The target is the 9.5 kDa culture filtrate antigen cfp10A from Pseudomonadota, or possibly one domain of it: MPVILVPSSLRRYTAQQAQVTVEGDTVQSVLDSLVDDLPEMRGHLFTANRLRPFVMVFKNGQDIRLLDGLETPVESRDEIRILASIAGG

The starting design was a 72-residue minibinder: SSVEEHIQALRRIKDEAKTEEATKKAIRLFESYLSEMAEEIKKDPGDEDLKRIFREVFKIRKEALEKLAALQ

Nothing here was made or tested in a laboratory; all structures and binding effects are predictions.

The site combined a hydrophobic patch (target Pro53, Phe54, Met56, Phe58 and Leu83) with a more polar region, where target Asp63 and Arg65 lay near Leu66. Binder helix 1 lay against the patch, helix 2 covered the polar region, and helix 3 reached target Phe54. Each step altered the best design so far, called the parent.

## Step 1: H6Y and L29Y

With H6Y and L29Y, computed binding went down sharply. Binder His6 had hydrogen-bonded to the backbone of target Phe54 within the patch, while binder Leu29 lay against the polar region. The tyrosines may have been too bulky, but the variant could not be placed reliably on the target.

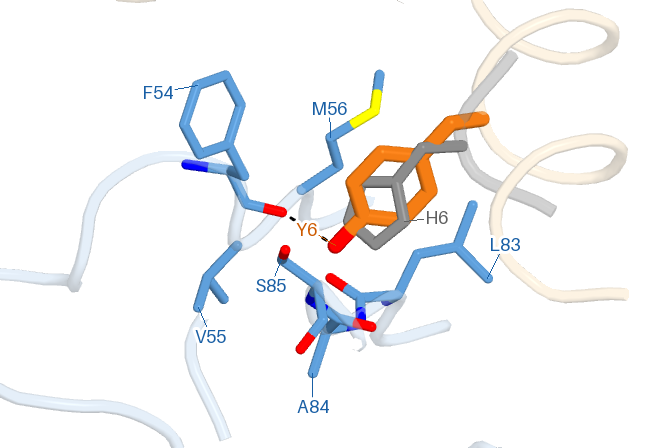
H6Y is shown near target Phe54, Met56 and Leu83, with the old side chain gray, the new one orange and target residues blue. Each close-up shows one of several predicted models, with close polar atoms joined by dashes; the text follows the consensus of the predictions, so the two can differ.

## Step 2: L29V

The predicted effect of L29V was positive, and this variant became the parent. The smaller side chain on helix 2 still met target Arg65 and Leu66 but left Asp63, which binder Ile13 now reached. Trimming it may have let neighboring residues settle closer.

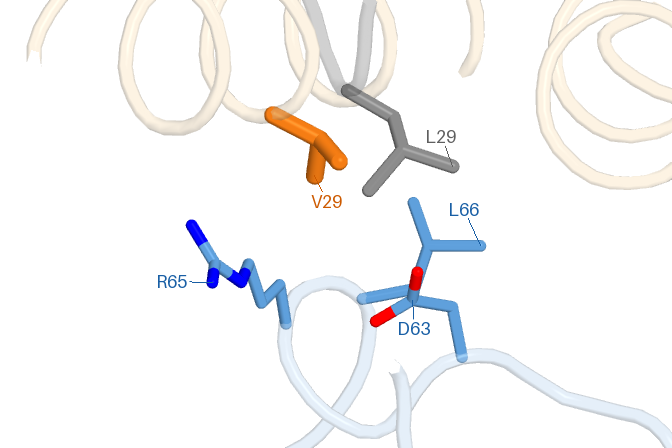
L29V is shown with target Asp63, Arg65 and Leu66.

## Step 3: E36D and M37Y

Together, E36D and M37Y left computed binding about level, so the parent stayed. Binder Asp36, shorter than glutamate but still negative, preserved the salt bridge to target Arg65. Binder residue 37 shifted from target Phe54 to Pro53, and binder Ser2 gained a hydrogen bond to the backbone of target Ile86.

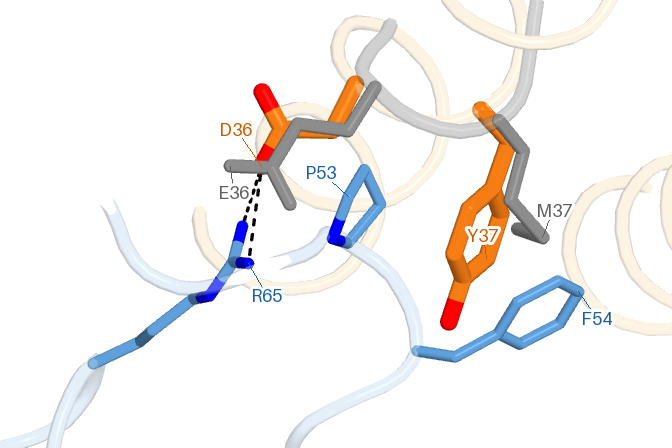
E36D and M37Y appear with target Pro53, Phe54 and Arg65.

## Step 4: M37Y

M37Y alone sent computed binding down. Methionine and tyrosine both rested on target Phe54, so the contacts do not explain the decline. Comparison with step 3 suggests that E36D had offset it.

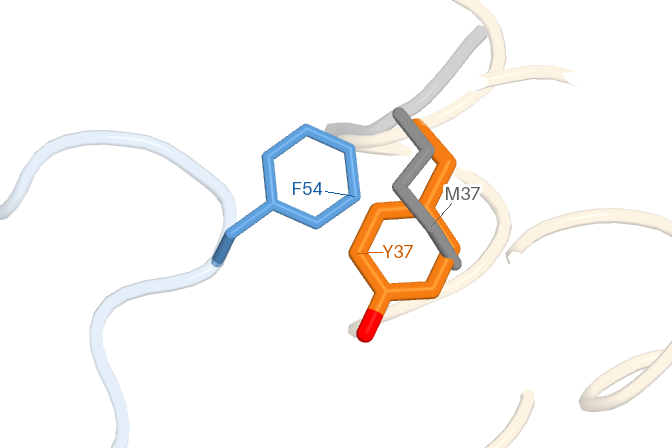
M37Y is shown beside target Phe54.

## Step 5: L10E and I13R

The helix 1 substitutions L10E and I13R had a strongly negative predicted effect. Binder Leu10 had covered target Met56, and binder Ile13 had met target Asp63 and Leu66. Neither replacement held a stable contact, and the binder sat differently, plausibly because burying charges against hydrophobic surface is costly.

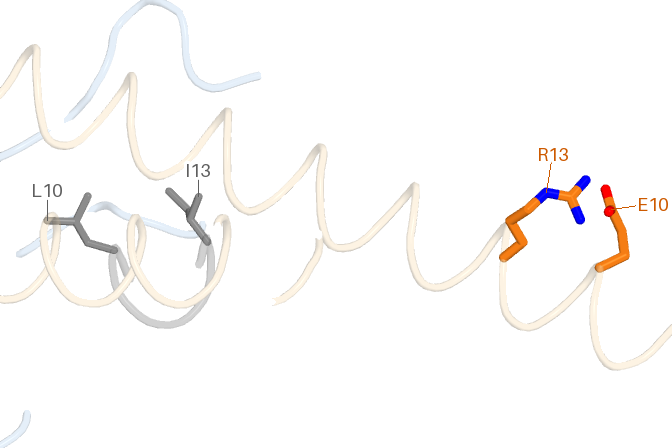
L10E and I13R are shown with the old binder superimposed on the new pose.

## Step 6: K25L

Computed binding went down with K25L. Binder Lys25 had both leaned on target Leu66 and hydrogen-bonded to its backbone. Leucine kept the packing, but its side chain cannot donate a hydrogen bond, which probably explains the loss.

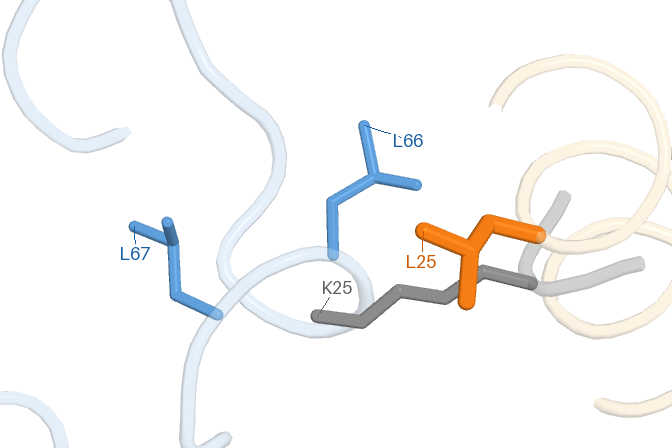
K25L appears beside target Leu66 and Leu67.

## Step 7: A9Y and S32V

For A9Y with S32V, the predicted effect was large and negative. Binder Ala9 had sat against target Met56 and Phe58, perhaps leaving no room for a ring, and valine lacks the hydroxyl that linked binder Ser32 to target Arg65. No dependable arrangement of the complex emerged, so both explanations are tentative.

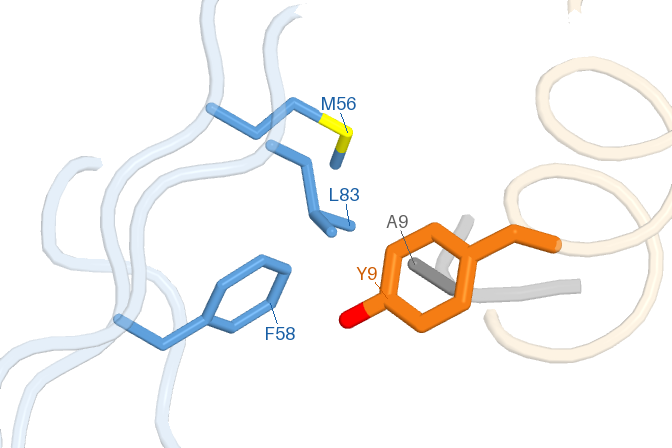
A9Y is shown with target Met56, Phe58 and Leu83.

## Step 8: K25I and L50V

K25I and L50V drove computed binding far down. Binder Ile25 lost the hydrogen bond to the backbone of target Leu66, and binder Val50 only grazed target Ile86 and Ala87. Binder His6, Val29 and Ser32 also lost contacts, suggesting a disturbance across the interface.

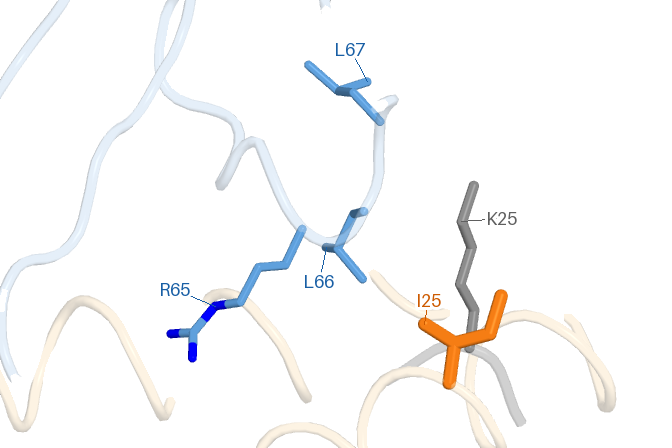
K25I appears with target Arg65, Leu66 and Leu67.

## Step 9: E36Q and I53L

Pairing E36Q with I53L had a strongly negative predicted effect. Binder Gln36, being neutral, gave up the salt bridge to target Arg65. Binder residue 53 moved from target Phe54 to Ile86, and binder Tyr33 stopped packing against target Asp63. Either the lost charge or the altered shape could have been responsible.

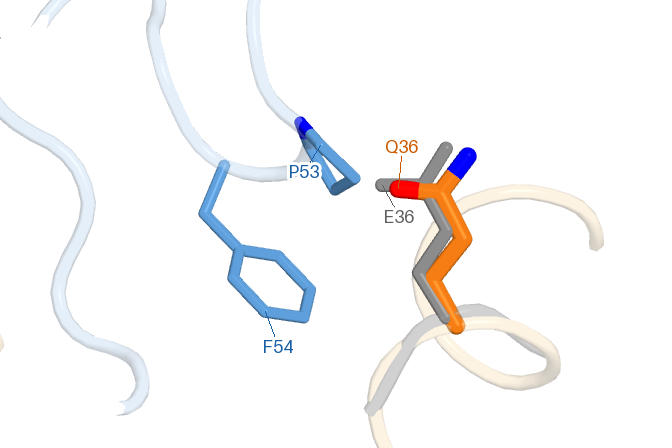
E36Q is shown near target Pro53 and Phe54, with the old binder superimposed on the new pose.

## Step 10: L10H and L50M

Computed binding went up with L10H and L50M, and both joined L29V in the parent. Binder His10 retained the contact with target Met56 and added Phe54. Binder Met50, long and flexible, also reached that ring, whereas the parent's leucine had made no lasting contact. Fuller coverage of target Phe54 may have outweighed binder Ile13 leaving target Leu66, though neither substitution was tried alone.

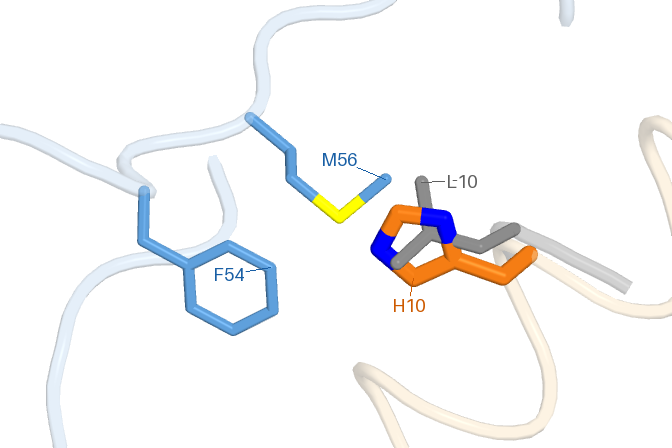
L10H is shown with target Phe54 and Met56.

## Step 11: I13L and I53M

After I13L and I53M, computed binding went down steeply. Binder Ile13 had rested against target Asp63, but leucine only brushed that residue and target Leu66. Binder Met53 stayed on target Phe54. Both substitutions preserved hydrophobicity, which suggests that side-chain shape mattered.

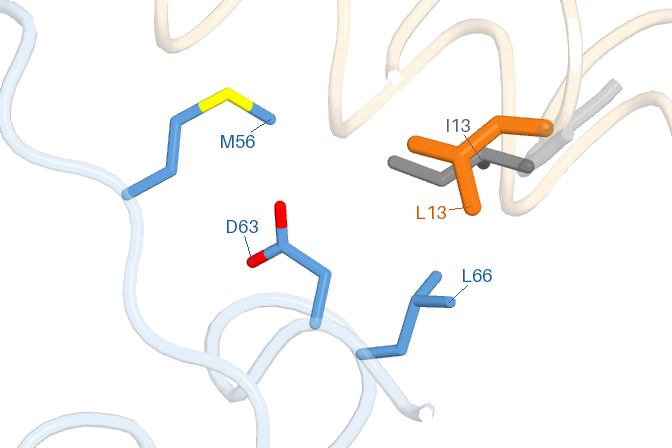
I13L appears with target Met56, Asp63 and Leu66.

## Step 12: S2R and H10R

The predicted effect of S2R with H10R was negative. Binder Arg2 gained packing against target Ser9 and Ile86, while binder Arg10 traded contact with target Phe54 for a hydrogen bond to the backbone of target Pro53. Binder His6, Ala9 and Met37 all lost some packing against the patch, apparently costing more than the arginines added.

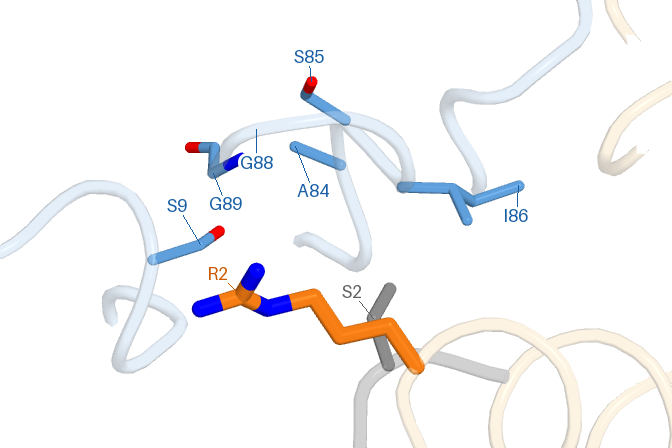
S2R is shown near target Ser9 and Ile86.

## Step 13: H10S

H10S took computed binding far down. Binder His10 had spanned target Phe54 and Met56, whereas the small serine scarcely reached Met56. This position appeared to need enough bulk to cover the patch.

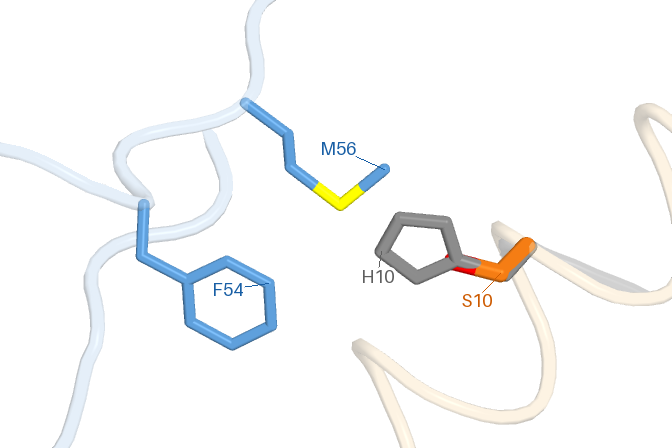
H10S appears beside target Phe54 and Met56.

## Step 14: S32V and Y33F

S32V and Y33F together had a negative predicted effect. Removing both hydroxyls erased the hydrogen bonds from binder Ser32 to target Arg65 and from binder Tyr33 to target Asp63 and Arg65. Binder Glu36 also lost its salt bridge. A new hydrogen bond between binder His10 and target Arg65 seemingly could not compensate.

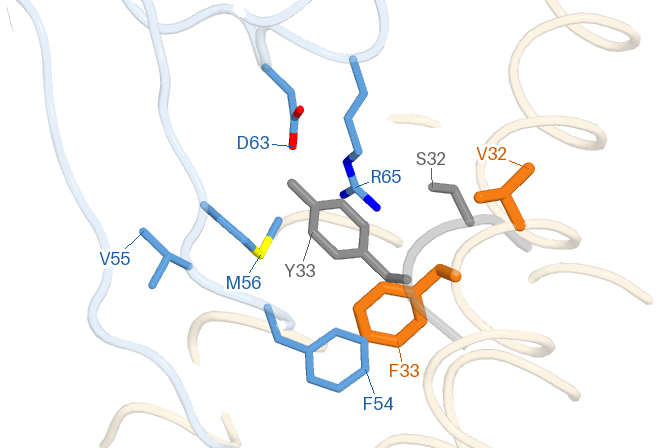
S32V and Y33F are shown with target Phe54, Met56, Asp63 and Arg65.

## Step 15: Y33R

With Y33R, computed binding went down a long way. Binder Arg33 hydrogen-bonded to the backbone of target Pro53, but lost target Asp63 and placed a positive charge beside target Arg65. Repulsion probably compounded the loss of the tyrosine's hydrogen bonds.

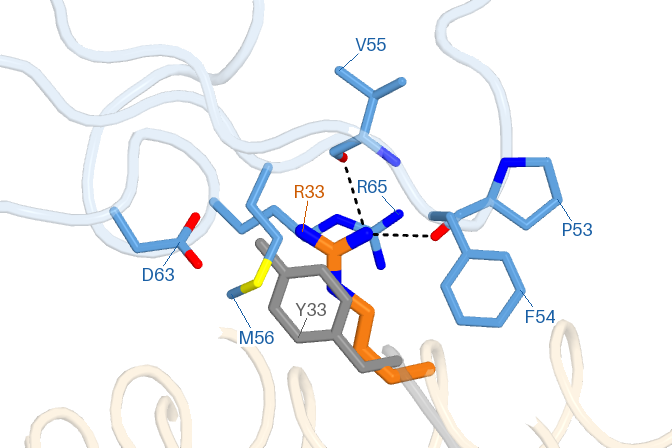
Y33R appears with target Pro53, Met56, Asp63 and Arg65.

## Step 16: M37Y and D47N

The predicted effect of M37Y with D47N was positive, and both entered the parent. Binder Tyr37 stayed on target Phe54. In a binder loop, Asn47 lightly touched target residues Ile86 to Gly89, where aspartate had held no stable contact. Binder Met50 gained target Ile86 and binder Ile13 regained target Leu66, although binder Tyr33 lost its hydrogen bond to target Arg65.

Removing the charge may have eased the approach to this uncharged target loop. However, M37Y had been tried alone only in an earlier parent, so the gain cannot be assigned to D47N.

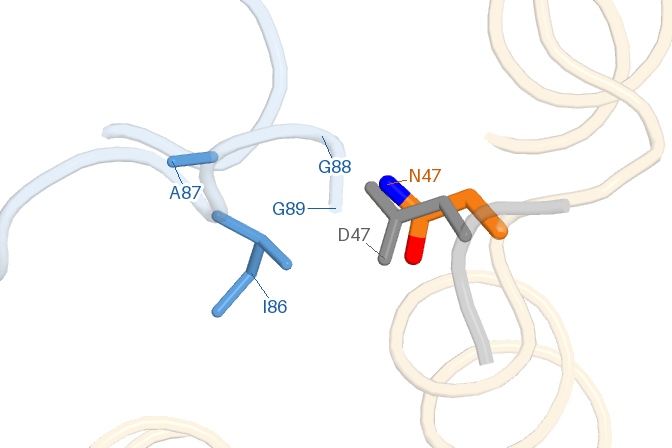
D47N is shown with target Ile86, Ala87, Gly88 and Gly89.

## Step 17: E5M and K25Q

E5M and K25Q left computed binding essentially unchanged and were not kept. Binder Met5 lay on target Leu83 as glutamate had. Binder Gln25 preserved both the packing and the backbone hydrogen bond at target Leu66, suggesting that a donor mattered more here than a positive charge.

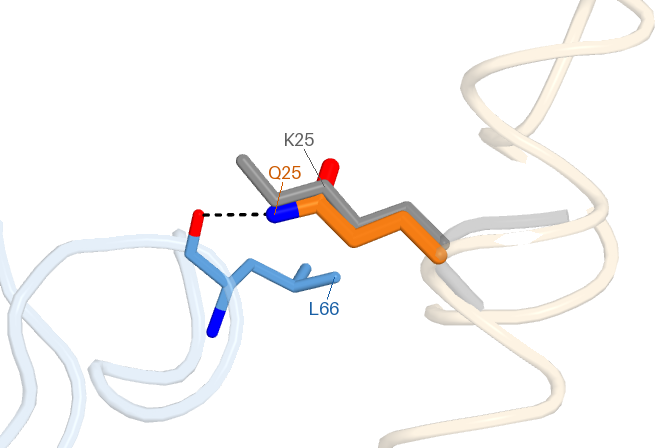
K25Q appears beside target Leu66.

## Step 18: Y33D

Y33D brought computed binding down. Binder Asp33 formed a salt bridge with target Arg65 but gave up the ring's packing and the hydrogen bond to target Asp63. Binder Ile13, Val29 and Ser32 lost contacts too. The complementary charge may explain why aspartate fared less badly than arginine.

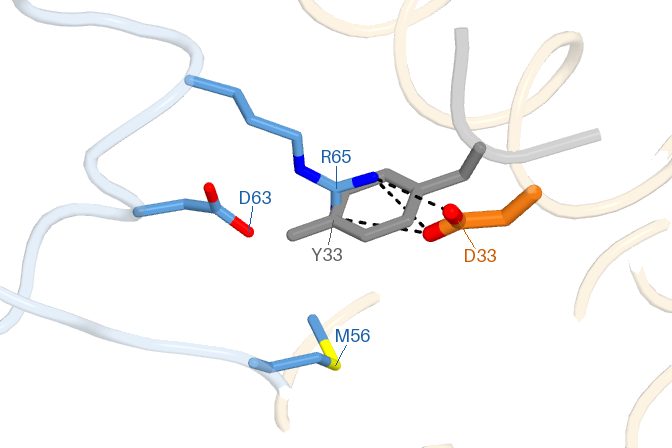
Y33D is shown with target Met56, Asp63 and Arg65.

## What the predictions favor

The best design came from step 16 and carried L10H, L29V, M37Y, D47N and L50M: SSVEEHIQAHRRIKDEAKTEEATKKAIRVFESYLSEYAEEIKKDPGNEDMKRIFREVFKIRKEALEKLAALQ

Its computed binding was far above that of the starting design, and its interface was predicted with confidence.

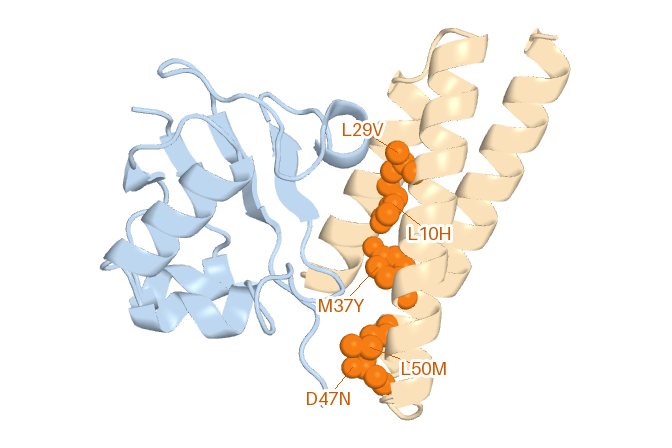
The whole final complex is shown with the target pale blue, the binder pale orange and side chains that differ from the start as orange spheres.

Over the hydrophobic patch, the predictions favor a close-fitting binder helix 1 with His6, a small Ala9, a substantial residue such as His10, and Ile13 reaching toward the polar region. Binder Tyr37, Met50 and Ile53 surround target Phe54, with the latter two extending to target Ile86 and a neutral Asn47 nearby. Most of these preferences rest on paired substitutions, and Tyr37 was unfavorable when tried alone.

Opposite target Asp63, Arg65 and Leu66, they favor a binder with a hydrogen-bond donor at 25, compact valine at 29, a hydroxyl at 32, tyrosine at 33 and an acid at 36. They argue against a positive charge at 33, a purely hydrophobic residue at 25 and a very small one at 10. Less certainly, they also disfavor bulky tyrosines at 6 or 9 and charged side chains at 10 or 13.